# A nanobody against HesB

An arginine on one strand of the target formed a salt bridge with the starting nanobody, in a site that also included a short helical stretch and several loops. The target was HesB, an Fe-S cluster assembly protein from Microbacteriaceae.

Target sequence: MLTISENAATIIKGLVNQIELENDAGLRIGTKPDDAKGLGLAIAPAPNEGDQVVERDGSRVFLDPAAAPELTDKELDALIDGDTFRFSLRTRS

Starting nanobody: EVQLVESGGGLVQAGGSLRLSCAASGSISDAFGVGWYRQAPGKQRVVVASIGSDGGTSYSNSVKGRFTISRDNAKNTVYLQMNSLKPEDTAVYYCWLMLDNFGLYWGQGTQVTVSS

Here is the predicted structure of the unmutated complex.
């Protein structure tokens, strides 16, 4: 199952709080239709039917059924780079 | 920096429909996601709809089946079709955009008022 780093959880909560205060929303990960290796990210108000839901420290990540199998050995991480941030996936040992 | 301008709000009777538009000053084809949130007076902001770069849509339970989000990348525009409107839908509606550098932007909002 995908895990969420402490940094990623903090960033997701911050993003959601800018547009929703109750934290029911989360970060949704799906596959891009024109780039089978690319992942799409969006803030979503709720998981779609069939999404896997992963939670950490009040953050929520929704995994599209097509993406979820590719993420089972991954961790979602986030880094702050100046006034921006970047999500990344890394393989867990 | 991306500018977002919402339009299409107004006064409508319950059961009616409105179509909101959100024009972006830059390309949205590289956006990781776009969506809409709303805020009623004295209420918290809530995300009502989103559409990801994968084309996948998500809706809050309060609007599911009534609202439809779409995007037109050629026009750099996001739409929210709102059908079967209820007085509870009265709010200022804001679009938001998350770019591939994870910048998060939102507009000035458009007022929707649904009379009973």
């Amino acid at each position: 199952m995908l895990t969420i780093s402490e940094n990623a959880a903090t960033i997701i909560k911050g993003l959601v709080n800018q547009i929703e205060l109750e934290n029911d929303a989360g970060l949704r990960i799906g596959t891009k239709p024109d780039d089978a290796k690319g992942l799409g990210l969006a803030i979503a108000p709720a998981p779609n039917e069939g999404d896997q839901v992963v939670e950490r420290d009040g953050s929520r990540v929704f995994l599209d059924p097509a993406a979820a199998p590719e993420l089972t050995d991954k961790e979602l991480d986030a880094l702050i780079d100046g006034d921006t941030f970047r999500f990344s996936l890394r393989t867990r040992s | 920096e991306v500018q977002l301008v919402e339009s299409g709000g107004g006064l409508v009777q319950a059961g009616g429909s409105l179509r909101l538009s959100c024009a972006a000053s830059g390309s949205i084809s590289d956006a990781f996601g776009v969506g809409w949130y709303r805020q009623a007076p004295g209420k918290q902001r809530v995300v009502v709809a989103s559409i990801g770069s994968d084309g996948g849509t998500s809706y809050s339970n309060s609007v599911k089946g009534r609202f439809t989000i779409s995007r037109d990348n050629a026009k750099n525009t996001v739409y929210l079709q709102m059908n079967s409107l209820k007085p509870e839908d009265t709010a200022v509606y804001y679009c938001w955009l998350m770019l591939d550098n994870f910048g998060l932007y939102w507009g000035q909002g458009t007022q929707v008022t649904v009379s009973s």

All structures and outcomes here were computed, not measured, and may be mistaken. Numbering is sequential along each chain, rather than by an antibody scheme. Mutated residues belong to the binder, and the partners they touch belong to the target.

## Pro33, Asn58 and Phe59

The first candidate had proline in place of Gly33, asparagine in place of Ser58 and phenylalanine in place of Tyr59. Gly33 had no steady partner, and Tyr59 grazed Pro45 and Ala46. Ser58 lay against Ala44 and Pro45 and hydrogen-bonded to Asn48.

In simulations, this variant was predicted to bind less favorably than the starting design. It had no reliable pose, so contacts could not explain why.

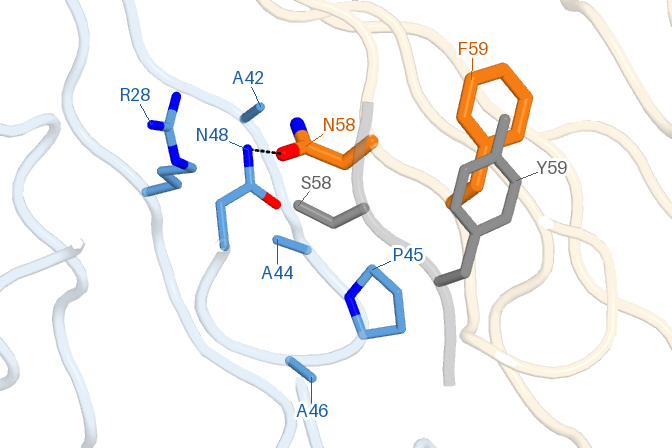
Asn58 and Phe59 near target Ala44, Pro45 and Asn48, with old side chains gray, new ones orange and target residues blue. In every panel, a dashed line is a polar contact in that particular model; the text follows the consensus of the predictions, so the two can differ.

## Ser33, Tyr54 and Asn100

Next came serine in place of Gly33, tyrosine in place of Asp54 and asparagine in place of Asp100. Only Asp54 had steady contacts: the salt bridge to Arg28 and packing against Gly30.

The predicted interaction benefited, and this became the best design so far. Tyr54 hydrogen-bonded to Arg28 and covered Gly30, Lys32, Gly40 and Leu41, plausibly because glycines leave room for a flat ring. Ser33 bonded to the backbone of Ile43, while Asn100 touched Thr84 and paired backbones with Phe85. Any of the three could have helped.

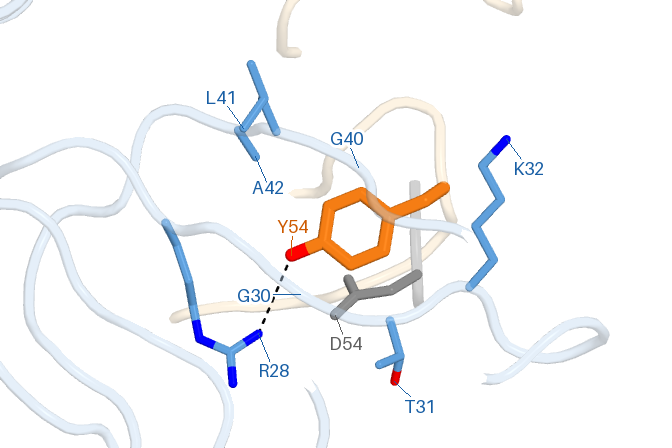
Tyrosine in place of Asp54, beside target Arg28, Gly30, Lys32 and Leu41.

## Ser57 and Ile102

This candidate had serine in place of Thr57 and isoleucine in place of Phe102. Thr57 had a backbone hydrogen bond to Asn48. Phe102, in CDR3, packed against Leu15, Ile80 and Phe85 and bonded through its backbone to Gln18.

Carrying these, the binder was predicted to bind worse than the best design so far. Ser57 only brushed Asn48, Ile102 touched just Thr84, and the binder's Asn100 lost its backbone pairing. CDR3 may have loosened.

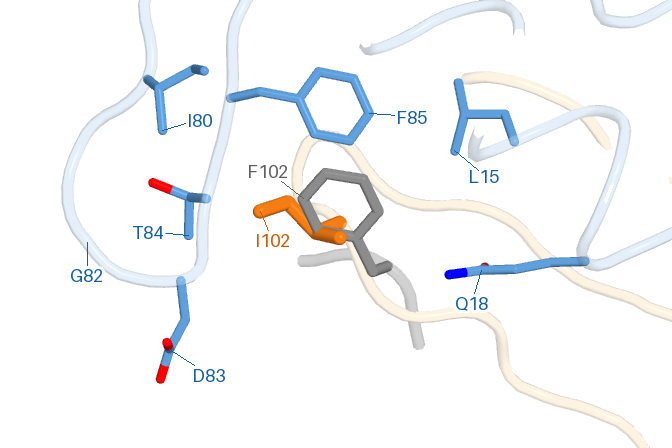
Isoleucine in place of Phe102, near target Leu15, Ile80, Thr84 and Phe85.

## Tyr32, Ser57 and Ile102

The same two mutations returned with tyrosine in place of Phe32. That CDR1 ring had nestled among Leu27, Leu41, Ile43, Phe85 and Phe87.

The trio appeared to boost predicted binding greatly, and all three were kept. Since only Tyr32 distinguished this candidate from the previous one, it earned the credit in this background. Yet it packed against Leu41 alone. Ser57 held the Asn48 bond and the binder's Arg45 bonded to the backbone of target Gln18, but the contacts did not readily explain so large a gain.

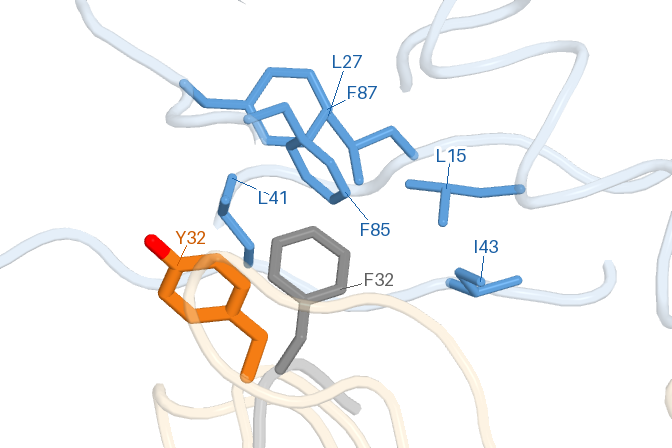
Tyrosine in place of Phe32, near target Leu27, Leu41, Ile43 and Phe85.

## Asn53 and Ile104

Here the mutations were asparagine in place of Ser53 and isoleucine in place of Leu104. Ser53 hydrogen-bonded to the backbone of Leu41. Leu104 touched Ile43 and the helical Leu15, Gln18 and Ile19.

The simulated complex was more favorable, making this the best design so far. Asn53 kept the Leu41 bonds and reached Gly40. Ile104 gave up Ile43 but added a backbone bond to Gln18, and the binder's Tyr32 and Asn100 both gained contact with Phe85. Together the mutations may have seated the loops more snugly.

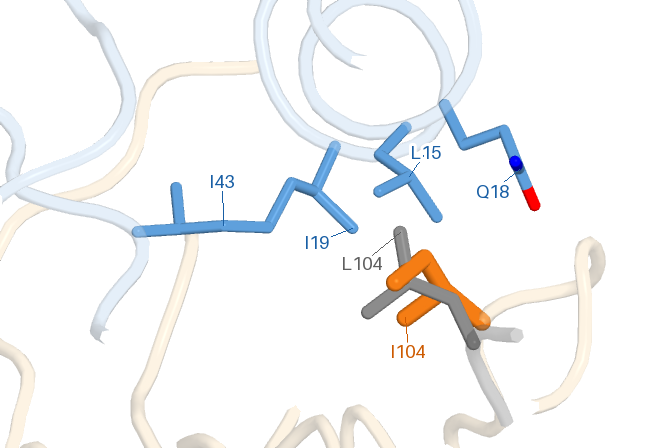
Isoleucine in place of Leu104, beside target Leu15, Gln18, Ile19 and Ile43.

## Leu54 and Thr58

This candidate had leucine in place of Tyr54 and threonine in place of Ser58. The tyrosine bonded to Arg28 and spread across neighboring strands, while the serine touched Ala44 and bonded to Asn48.

The predicted interaction suffered badly, and no dependable pose emerged. Leucine lacks both ring and hydroxyl, which may have mattered.

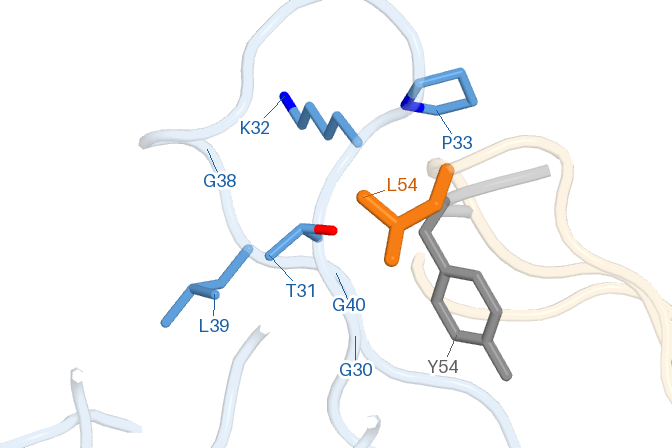
Leucine in place of Tyr54, near target Gly30, Lys32 and Gly40.

## Gly51, Val52 and Leu54

Leucine in place of Tyr54 was tried again, with glycine in place of Ile51 and valine in place of Gly52. Both of the latter residues had only grazed the strand around Ala42.

This binder was expected to bind far worse, and its pose was uncertain. Besides losing the tyrosine, CDR2 may have changed shape as its glycine shifted position.

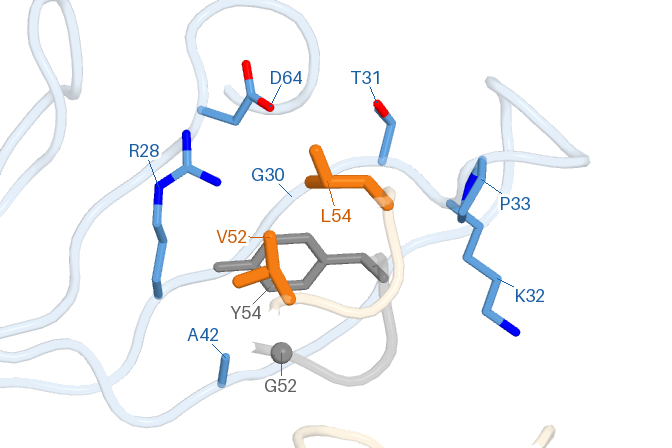
Leu54 and Val52 near target Arg28, Gly30 and Ala42.

## Thr58, Gln101 and Val102

Threonine in place of Ser58, the partner of Asn48, came with glutamine in place of Asn101 and valine in place of Ile102. Asn101 made only glancing contacts. Ile102 touched Ile80 and Asp83, with backbone bonds to Gln18 and Asp83.

These mutations appeared to compromise modelled binding severely. Thr58 still bonded to Asn48 and Gln101 stayed peripheral, but Val102 had no steady partner. The shorter side chain may have failed to anchor the loop.

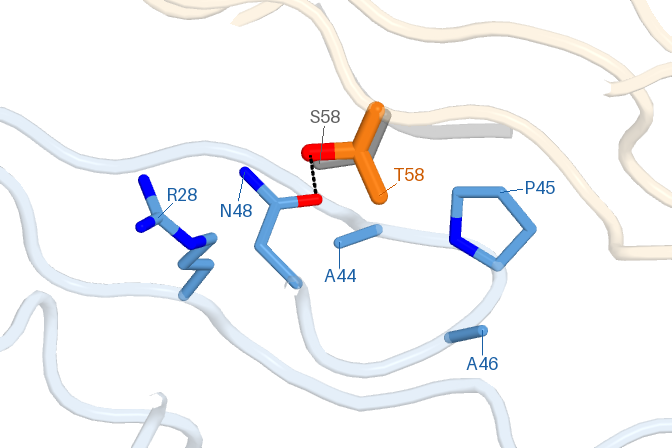
Threonine in place of Ser58, beside target Ala44, Pro45 and Asn48.

## Met99 and Leu103

Next came methionine in place of Leu99 and leucine in place of Gly103. The old residues had just brushed Phe85 and Gln18, respectively.

In simulations, the variant was predicted to bind far less favorably. Neither new residue held a contact, and the binder's Tyr32, Arg45 and Asn53 each lost some packing. The effect was probably indirect, perhaps because CDR3 needed glycine's flexibility.

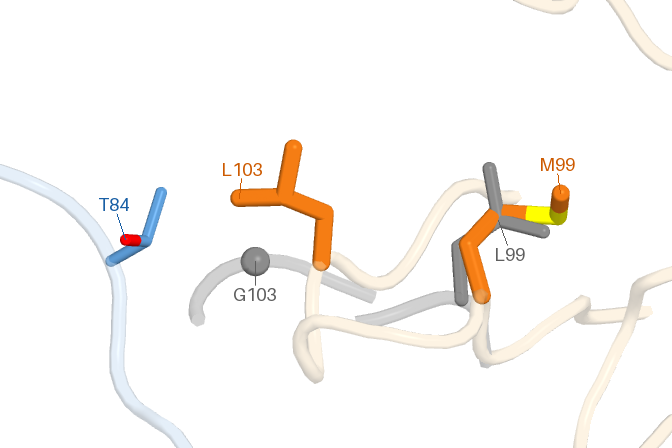
Leu103 and Met99 with target Thr84, the old binder overlaid on the new pose.

## Gly33, Phe54 and Asn58

This candidate had glycine in place of Ser33, phenylalanine in place of Tyr54 and asparagine in place of Ser58. The old residues hydrogen-bonded to Ile43, Arg28 and Asn48, respectively.

The computed interaction suffered greatly, with no trustworthy pose. Three hydroxyls vanished together, so the blame could not be divided.

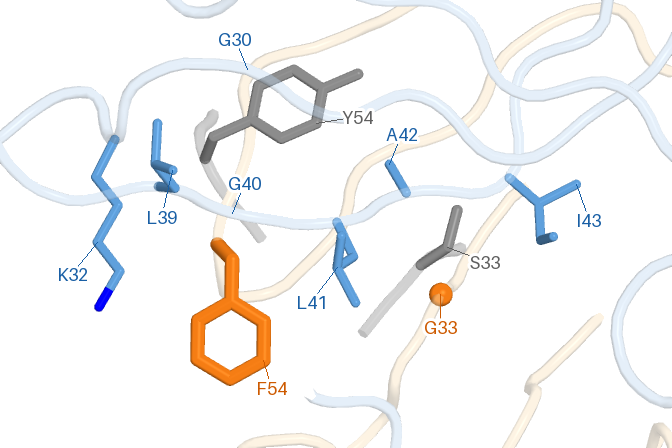
Phe54 and Gly33 near target Gly30, Leu41 and Ile43.

## Ser53, Asp54 and Ser100

The mutations were serine in place of Asn53, aspartate in place of Tyr54 and serine in place of Asn100. The asparagines touched Gly40 and Thr84, and the tyrosine bonded to Arg28.

Carrying these, the binder was predicted to bind much worse. Both serines kept the backbone pairings but lost the packing. Asp54 covered less surface and did not restore the original salt bridge, suggesting that smaller side chains left the interface underfilled.

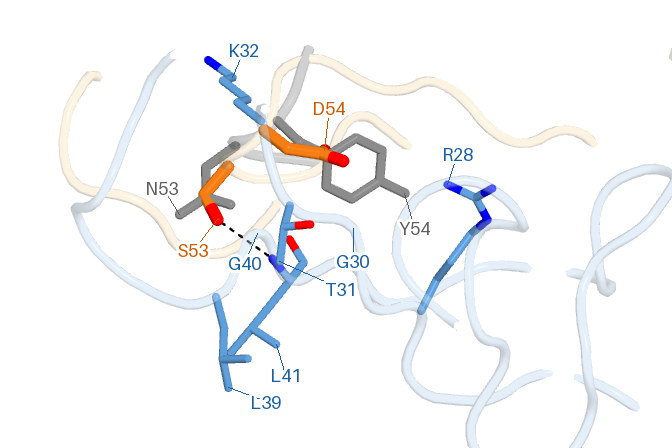
Asp54 and Ser53 near target Arg28, Gly30, Gly40 and Leu41.

## Gly33 and Asp58

Here glycine in place of Ser33 accompanied aspartate in place of Ser58. The serines had packed against Ala42 and Ala44 and bonded to Ile43 and Asn48.

The pair appeared to weaken predicted binding sharply, leaving no convincing pose. Losing a hydrogen bond or burying a charge could each have been costly.

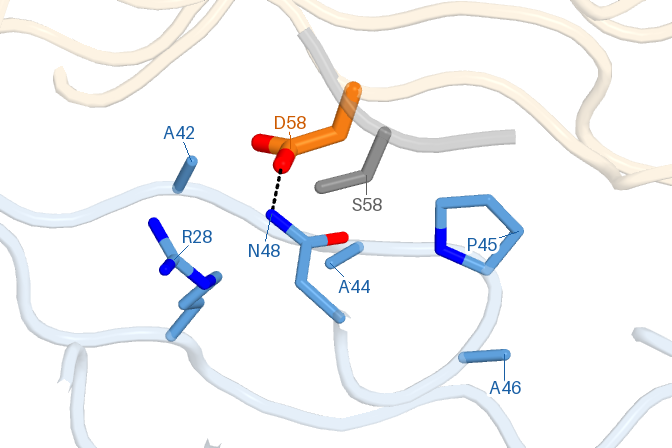
Aspartate in place of Ser58, near target Ala44, Pro45 and Asn48.

## Gln50 and Tyr53

This candidate had glutamine in place of Ser50 and tyrosine in place of Asn53. The old residues bonded to the backbones of Ile43 and Leu41.

The variant was computed to bind far less favorably and never settled into a clear pose. Larger side chains may have crowded the strand.

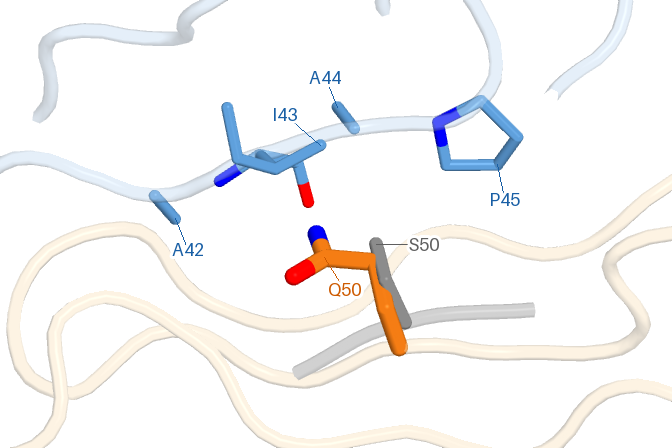
Glutamine in place of Ser50, near target Ala42, Ile43 and Ala44.

## Thr58 and Phe104

Threonine in place of Ser58 was paired with phenylalanine in place of Ile104. The serine bonded to Asn48, and the isoleucine lay against Leu15, Gln18 and Ile19.

The modelled interaction suffered heavily. Phe104 reached Ile43 but lost the backbone bond to Gln18, and neither Ser57 nor Thr58 of the binder bonded to Asn48. Extra bulk perhaps displaced these polar contacts.

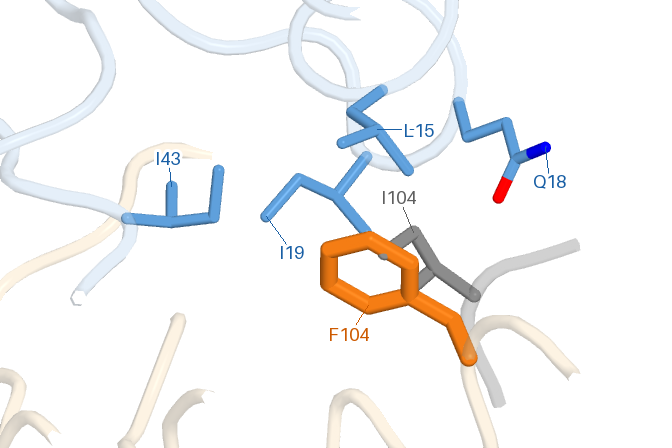
Phenylalanine in place of Ile104, beside target Leu15, Gln18, Ile19 and Ile43.

## Met32, Gly33 and Asp58

Methionine in place of Tyr32, which touched Leu41 and Phe85, joined glycine in place of Ser33 and aspartate in place of Ser58, the partners of Ile43 and Asn48.

This binder was expected to bind far worse and lacked a reliable pose. The latter two mutations had already fared poorly together, so little was learned about methionine.

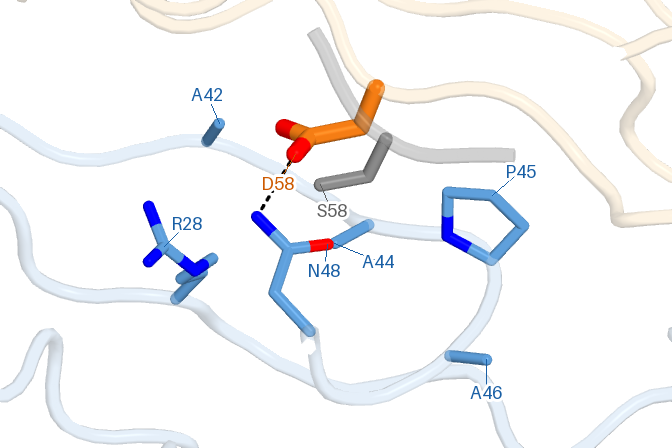
Aspartate in place of Ser58, with target Ala42, Ala44 and Asn48.

## Gly33 and Asp54

Glycine in place of Ser33 and aspartate in place of Tyr54 restored two starting residues. The serine had bonded to Ile43, and the tyrosine to Arg28.

This appeared to compromise modelled binding severely, and the pose was unresolved. The result fitted the idea that at least one of these residues anchored the interface.

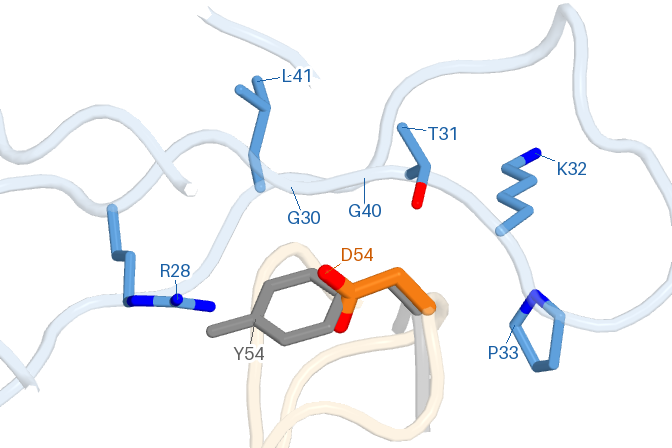
Aspartate in place of Tyr54, near target Arg28, Gly30 and Lys32.

## What the predictions favored

The best design overall was the candidate that introduced Asn53 and Ile104. It also carried Tyr32, Ser33, Tyr54, Ser57, Asn100 and Ile102, and its predicted binding far exceeded that of the start, with a confidently modelled interface.

Final nanobody: EVQLVESGGGLVQAGGSLRLSCAASGSISDAYSVGWYRQAPGKQRVVVASIGNYGGSSYSNSVKGRFTISRDNAKNTVYLQMNSLKPEDTAVYYCWLMLNNIGIYWGQGTQVTVSS

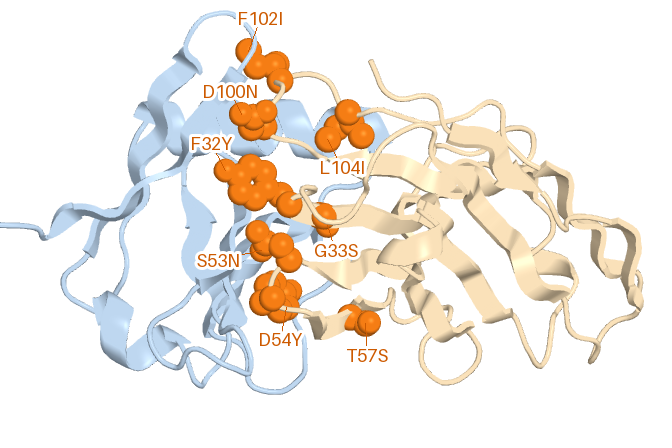
The final complex, with the target pale blue, the binder pale orange and mutated side chains as orange spheres.

The predictions favored modest polar side chains along the target's Leu41 to Asn48 stretch, supplied by the binder's Ser33, Ser50, Asn53 and Ser58. They favored tyrosine at binder position 54, covering the target's glycines and bonding to Arg28, and at position 32, beside Leu41 and Phe85. The target's helical Leu15 and Ile19 were met by the binder's hydrophobic Trp96, Met98 and Ile104, while its Asn100 and Ile102 paired backbones with target Phe85 and Asp83.

Candidates were predicted to fare worse whenever they replaced the binder's Ser33, Tyr54 or Ser58, enlarged Ser50, Asn53, Gly103 or Ile104, or shortened Ile102. Those mutations always came in combinations, so they marked changes to be wary of, without establishing the cost of any one.